User: My target is a bacterial addiction module antitoxin: MVTSKTKPKLLPFDAARYLTDDAAIAEYMTAVLETEDTDLLLLALSDVARAKGMAQVAKDAGLGRESLYKALAPGAKPRLDTILKVARALGVRFTAHPI

My starting design is this 73-residue minibinder: SEEEELEERIEELSREVAEKLSELARKEVEFPEAAERSGGEPSEELSAALRELFLAGLYYNRAATALEEAMAQ

This is the structural model for those sequences.
């Protein structure tokens, strides 16, 4: 929550509070994919990974922990296969729909 | 200025996040019995409220990051 009286440090929205089960994770990923914004996709993947535990997600994706942090960092350009490995580690499967 | 524009956008996005949080809280109160009656499946209204909150939060966080980067220069 941001106040207007002084110039406070910005409080981030913590999506992890609401990522309590696989259905919530799927809703989050679907919403972000509909934006068609890759930087938002990386941010959302990072939020889900933090909610599940970065160390466990890295292990499940076959990545070093530092490699996972770098792949999901703002402005990163990870390989597609890295994104698919991360998504699988998060319990997420992508499907295609006609637009 | 760009910082002033970002601050105005952040104020708007903060209000939107607060609104979506309120909506989610109302839906959680309204729908626990409905979820139990439907065999534990989440309602479409609860799922939609959650998606709206997630999007508002994503836009807010991106704007907040952009402002922090602008202020660091």
């Amino acid at each position: 929550m941001v106040t207007s009286k002084t110039k406070p440090k910005l409080l981030p929205f913590d999506a992890a509070r609401y990522l309590t089960d696989d259905a919530a994770i799927a809703e989050y990923m679907t919403a972000v994919l509909e934006t068609e914004d890759t930087d938002l996709l990386l941010l959302a993947l990072s939020d889900v990974a933090r909610a599940k535990g970065m160390a466990q997600v890295a292990k499940d994706a076959g990545l070093g922990r530092e490699s996972l942090y770098k792949a999901l960092a703002p402005g990163a350009k990870p390989r597609l296969d890295t994104i698919l490995k991360v998504a699988r580690a998060l319990g997420v499967r992508f499907t295609a729909h006609p637009i | 200025s760009e910082e002033e524009e970002l601050e105005e956008r952040i104020e708007e996005l903060s209000r939107e996040v607060a609104e979506k949080l309120s909506e989610l809280a109302r839906k959680e109160v309204e729908f626990p019995e409905a979820a139990e009656r439907s065999g534990g499946e989440p309602s479409e209204e609860l799922s939609a409220a959650l998606r709206e909150l997630f999007l508002a939060g994503l836009y807010y966080n991106r704007a907040a990051t952009a402002l922090e980067e602008a202020m660091a220069q």

How does it sit on the target?

Model: The binder's second helix supplies most of the interface. Its Leu50, Leu53, Phe54 and Leu58 cover a hydrophobic surface that includes target Phe13, Tyr18, Ala24 and Tyr28. Binder Arg51 and Arg62 form salt bridges with target Glu27 and Asp37, while binder Tyr60 and Asn61 hydrogen-bond to the backbone of a target loop. The first helix lies alongside, reaching target Lys7, Leu10, Phe13 and Tyr18. All structures and binding effects here are computed, not measured.

User: Call the best design so far the incumbent, and apply each substitution to it. Would ordering Met71→Arg give me a better binder than I have now?

Model: Yes, it is predicted to be a better binder. Near the end of the second helix, arginine rests against target Lys7 as methionine does, but brings like charges together, so the contacts don't explain the gain. This design becomes the incumbent.

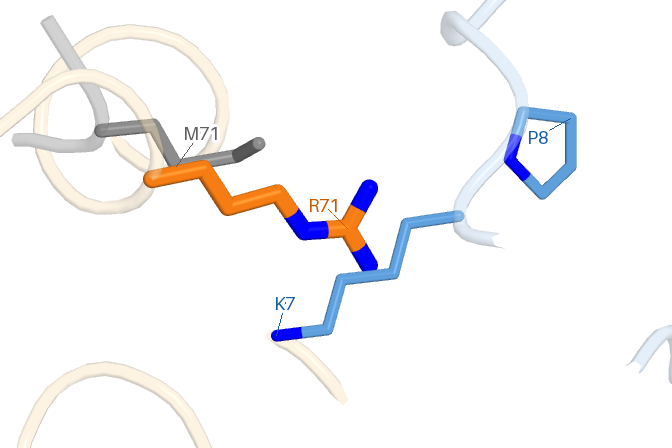
Met71→Arg beside target Lys7 and Pro8, with the old side chain gray, the new one orange and target residues blue. Each close-up shows one of several predicted models, with close polar atoms joined by dashes; a bond that most other predictions lack is treated as absent in the text.

User: What's the binding verdict on Glu11→Gly + Gly57→Tyr?

Model: Unfavorable: weaker predicted binding. Binder position 11, in the first helix, goes from no stable contact to grazing target Pro8. In the second helix, glycine only brushes target Phe13, whereas tyrosine presses against target Phe13, Ala15 and Tyr28. The binder also shifts. Added bulk may displace it, or the new glycine may loosen its helix, but the effects can't be separated.

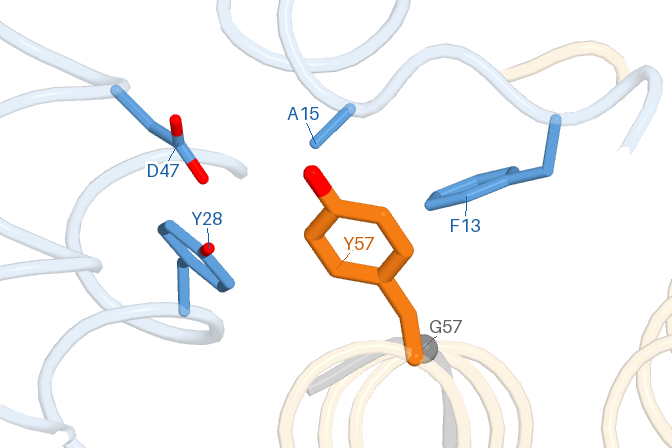
Gly57→Tyr with target Phe13, Ala15, Tyr28 and Asp47.

User: Before I put Leu53→Phe on the order sheet, does it hurt binding?

Model: Yes, predicted binding suffers. Both side chains meet target Phe13 and Tyr18, but with phenylalanine, binder Val17 and Leu24 lose their respective contacts with those rings. The larger residue may crowd out the first helix.

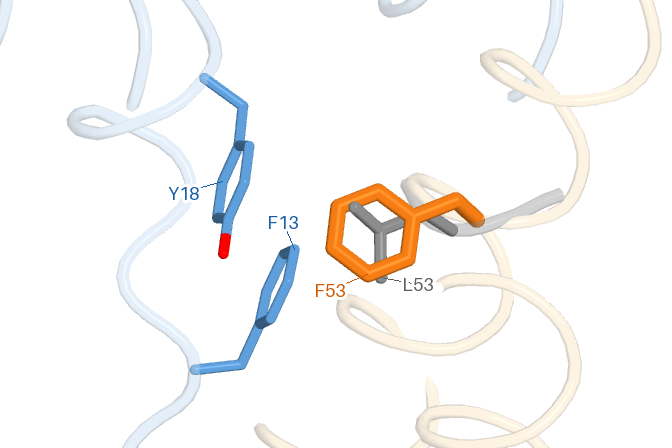
Leu53→Phe with target Phe13 and Tyr18.

User: Would Leu24→Val give me a better binder?

Model: No, a worse one is expected. Leucine reaches from the first helix to target Tyr18, and valine seems too short to do so. Binder Leu50 also loses touch with target Ala24.

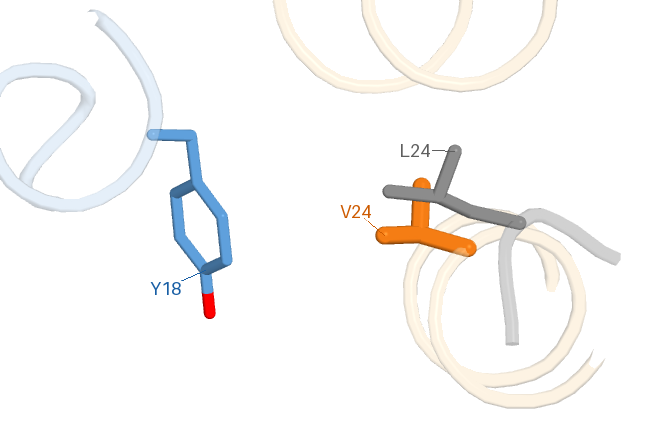
Leu24→Val with target Tyr18.

User: What's the verdict on Leu58→Ala?

Model: Indifferent: no real change in predicted binding. Leucine nestles among target Tyr28, Val32, Leu43 and Ala44, a patch that alanine only skims. New contacts, from binder Leu55 to target Val32 and binder Glu68 to target Lys9, may compensate. The incumbent keeps leucine.

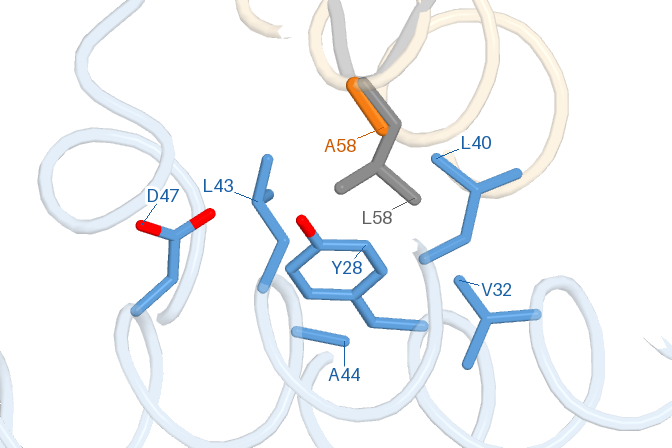
Leu58→Ala with target Tyr28, Val32, Leu40, Leu43 and Ala44.

User: Before I order Ser14→Ala, does it hurt binding?

Model: No, it's predicted to be essentially neutral. Neither residue makes a lasting target contact from this spot in the first helix, and serine stays.

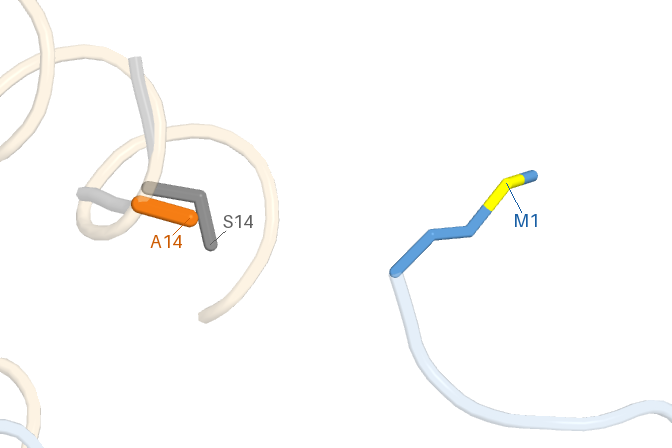
Ser14→Ala with target Met1.

User: Would ordering Leu50→Val improve on the incumbent?

Model: No, the prediction is a far worse binder. Leucine sits against target Ala24, while the valine design can't be placed reliably on the target. Valine's shorter reach and lower helix propensity are possible causes.

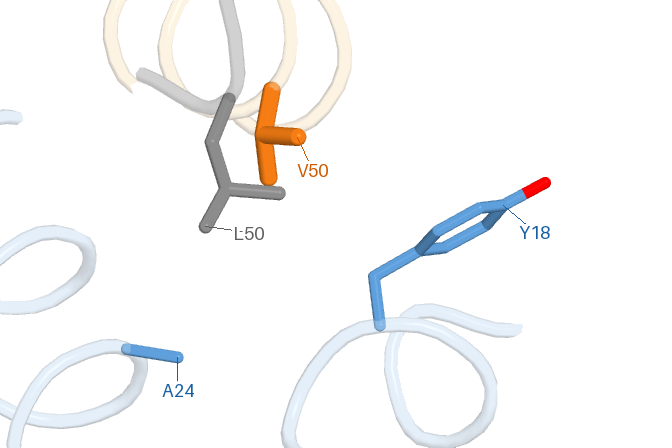
Leu50→Val with target Tyr18 and Ala24.

User: What's the binding verdict on Leu53→Ile?

Model: Unfavorable: much weaker predicted binding. Leucine lies against target Phe13 and Tyr18, but isoleucine yields no dependable bound arrangement. Since phenylalanine also loses here, the site appears to need leucine's shape as well as its hydrophobicity.

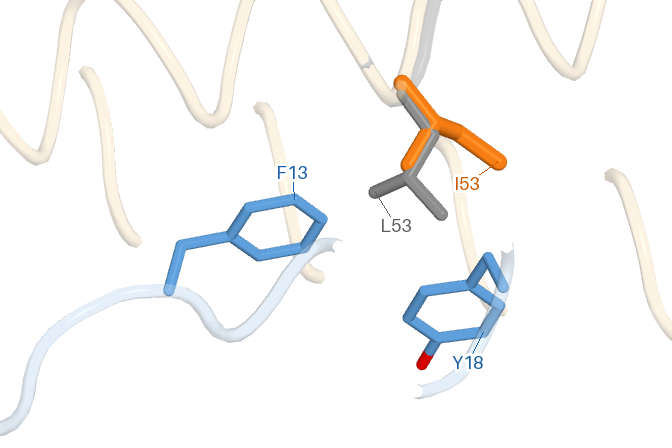
Leu53→Ile with target Phe13 and Tyr18.

User: Before Glu33→Arg + Leu55→Lys goes on the order sheet, does it hurt binding?

Model: No, it's predicted to help greatly. Binder position 33, in the first helix, goes from no stable contact to a salt bridge with target Asp21. In the second helix, lysine keeps leucine's contact with target Ala31, reaches target Thr35 and pairs with target Glu34, which binder Arg51 now also engages. Both positive charges plausibly suit this acidic stretch, though neither can take the credit alone. Both enter the incumbent.

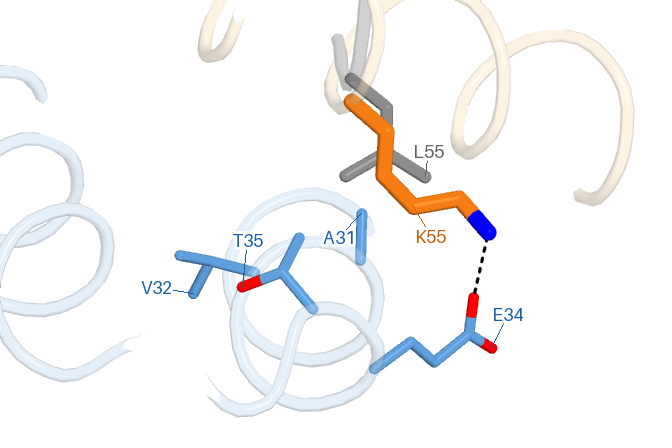
Leu55→Lys with target Ala31, Val32, Glu34 and Thr35.

User: Would Phe54→Trp give me a better binder?

Model: No, a much worse one is predicted. Phenylalanine sits at the center of the interface among target Tyr18, Leu19, Glu27 and Tyr28. With tryptophan the binder's placement becomes uncertain, suggesting that the pocket can't take the larger ring system.

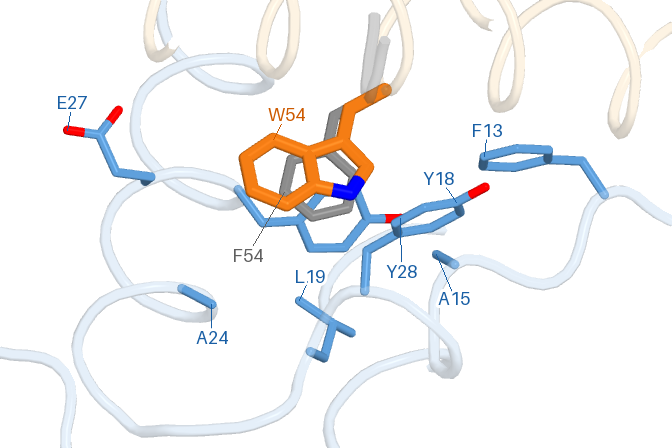
Phe54→Trp with target Phe13, Tyr18, Leu19, Glu27 and Tyr28.

User: What's the verdict on Leu58→Met + Arg71→Leu?

Model: Unfavorable: weaker computed binding. Methionine stays against target Tyr28, Val32 and Leu40 but trades target Leu43 and Ala44 for Ala31. Leucine at binder position 71 gives up arginine's contact with target Lys7. Either substitution could be responsible.

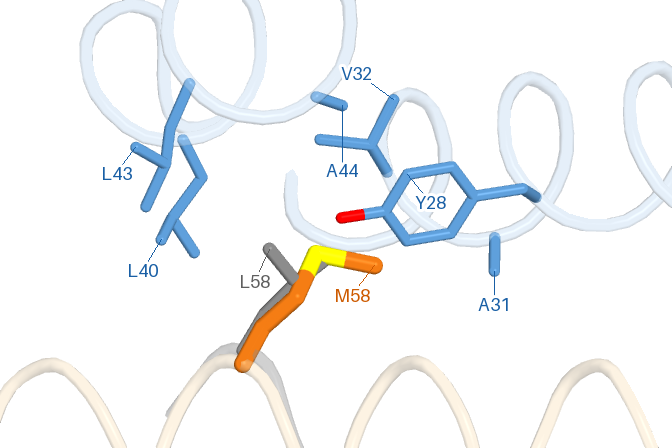
Leu58→Met with target Tyr28, Ala31, Val32, Leu40, Leu43 and Ala44.

User: Before I order Leu58→Val, does it hurt binding?

Model: Yes, binding is expected to suffer. Valine only grazes the hydrophobic patch that leucine fills, and binder Lys55 loses target Thr35. Size alone can't be the reason, because alanine is tolerated in an earlier incumbent. Valine's branching next to the backbone may suit this helical site poorly.

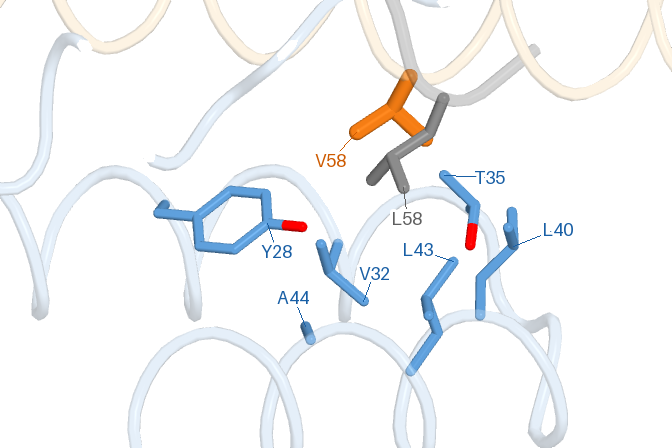
Leu58→Val with target Tyr28, Val32, Thr35, Leu40, Leu43 and Ala44.

User: Would ordering Arg51→Lys get me a better binder?

Model: No, a worse one, by the prediction. Arginine spans target Glu27 and Glu34 with salt bridges. Lysine still touches target Thr30 and Ala31 and pairs with Glu34, but lets go of Glu27. Arginine's broad guanidinium group is probably what allows it to serve both acids.

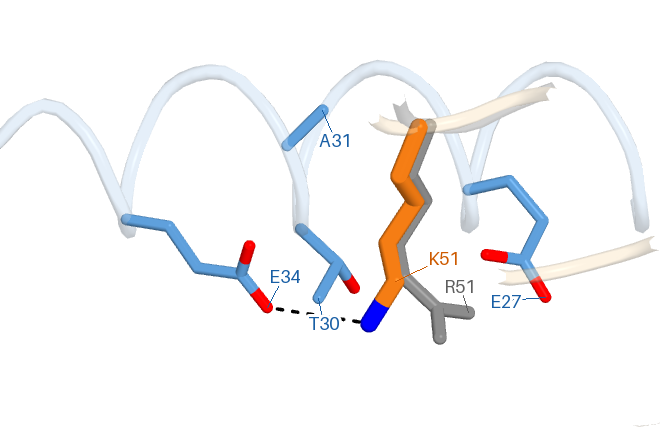
Arg51→Lys with target Glu27, Thr30, Ala31 and Glu34.

User: What's the binding verdict on Glu8→Arg + Glu28→Gln?

Model: Indifferent: no real change is predicted. Neither of these first-helix positions engages the target before or after, which suggests that a more positive binder gains little without a partner for the charge. The incumbent stands.

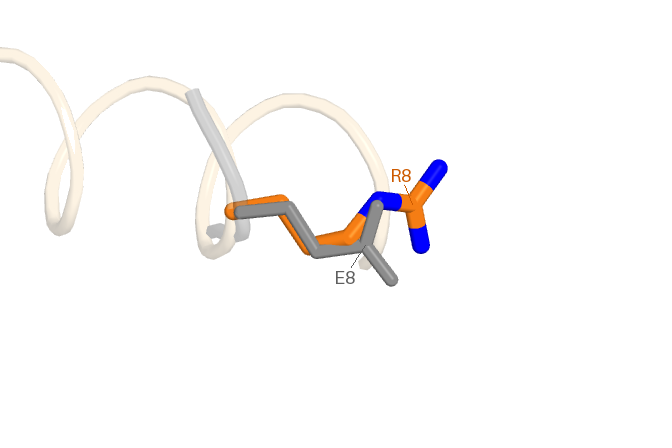
Glu8→Arg, with no target residue near enough to be drawn.

User: Before I put Pro32→Ala on the sheet, does it hurt binding?

Model: No, it actually helps predicted binding. Neither residue holds a target contact, but the first helix settles differently. Binder Phe31 takes over target Tyr18 from binder Leu24, which moves to target Phe13, and binder Val17 replaces binder Ile10 on target Leu10. Removing proline may relax the helical backbone and permit this. The design becomes the incumbent.

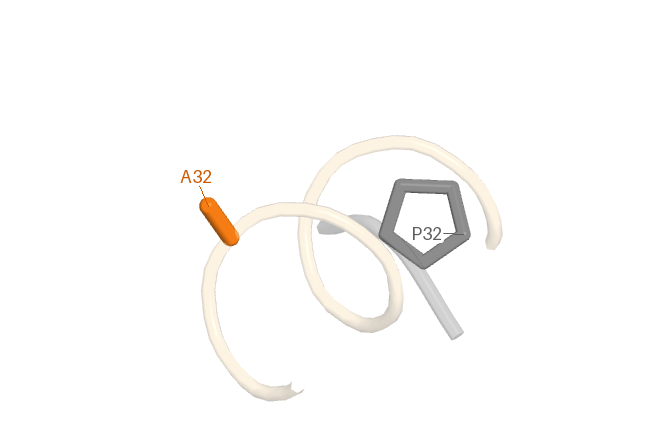
Pro32→Ala, with the old binder overlaid on the new pose and no target residue near enough to be drawn.

User: Would Ser47→Tyr give me a better binder than that?

Model: No, a far worse one is expected. Early in the second helix, serine hydrogen-bonds to target Glu27. Tyrosine bonds to target Asp21 instead and leans on target Ala23 and Glu27, while the first helix reverts toward its earlier contacts and binder Phe31 leaves target Tyr18. The bulky ring may gain local contact at the expense of the overall fit.

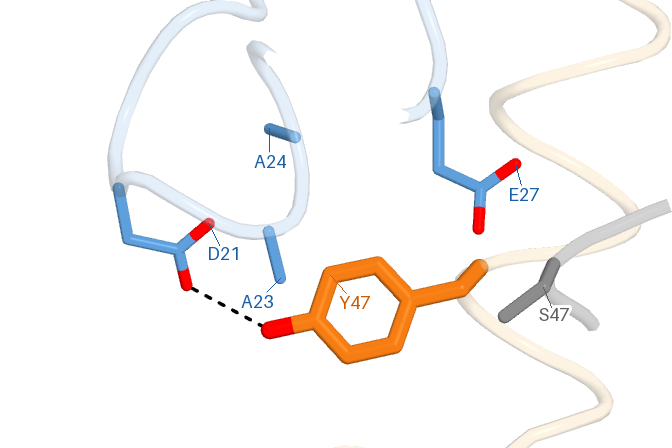
Ser47→Tyr with target Asp21, Ala23, Ala24 and Glu27.

User: What's the verdict on Phe31→Ile?

Model: Unfavorable: much weaker predicted binding. Phenylalanine rests against target Tyr18, whereas isoleucine finds no stable partner. Binder Val17, Leu24 and Leu50 also lose target Leu10, Phe13 and Ala24, respectively. The aromatic contact may anchor the first helix.

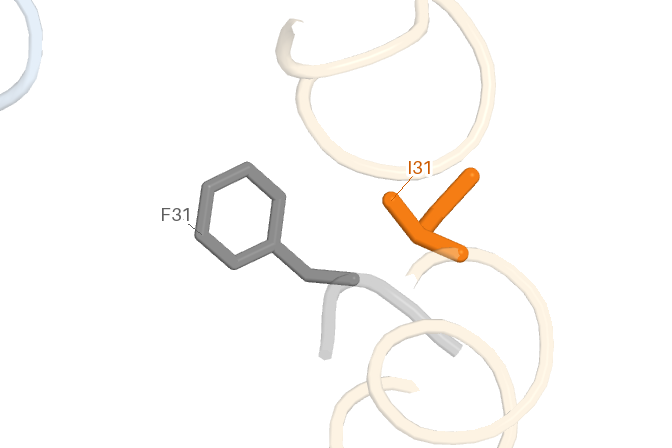
Phe31→Ile, with the old binder overlaid on the new pose and no target residue near enough to be drawn.

User: Which design comes out best overall?

Model: The one carrying Pro32→Ala + Glu33→Arg + Leu55→Lys + Met71→Arg, which has a confidently modelled interface and is predicted to bind far better than the start. Its sequence is: SEEEELEERIEELSREVAEKLSELARKEVEFARAAERSGGEPSEELSAALRELFKAGLYYNRAATALEEARAQ

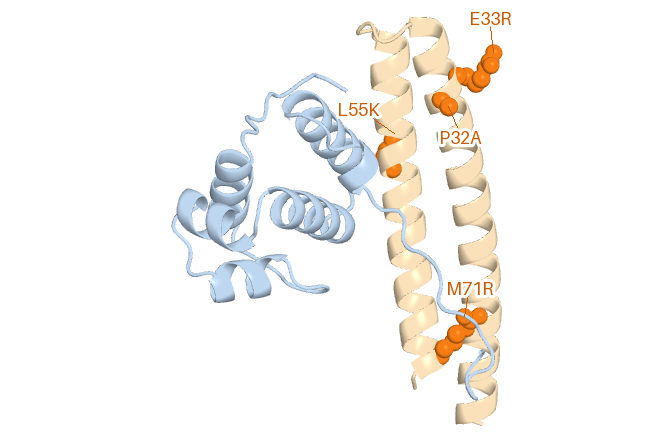
The final complex, with the target pale blue, the binder pale orange and side chains that differ from the start as orange spheres.

User: What does this target want from a binder?

Model: The predictions favor a closely fitted hydrophobic core, with binder Leu50, Leu53 and Phe54 against target Phe13, Tyr18, Ala24 and Tyr28. Binder Leu58 is more forgiving, accepting alanine but not valine. On the binder's first helix, they favor Leu24 and Phe31 on the target's aromatic rings, and alanine over proline at position 32.

Around that core, they favor positive side chains facing target acids: binder Arg51 between target Glu27 and Glu34, and binder Arg33 and Lys55, assessed only as a pair. A small polar serine suits binder position 47, and arginine is preferred at 71 for unclear reasons. The hydrogen bonds from binder Tyr60 and Asn61 to the target backbone persist, as does binder Arg62's salt bridge, though no substitution tests them.

The predictions argue against valine at binder positions 24, 50 and 58, isoleucine at 31 and 53, lysine at 51, and bulkier aromatic side chains at 47, 53 and 54.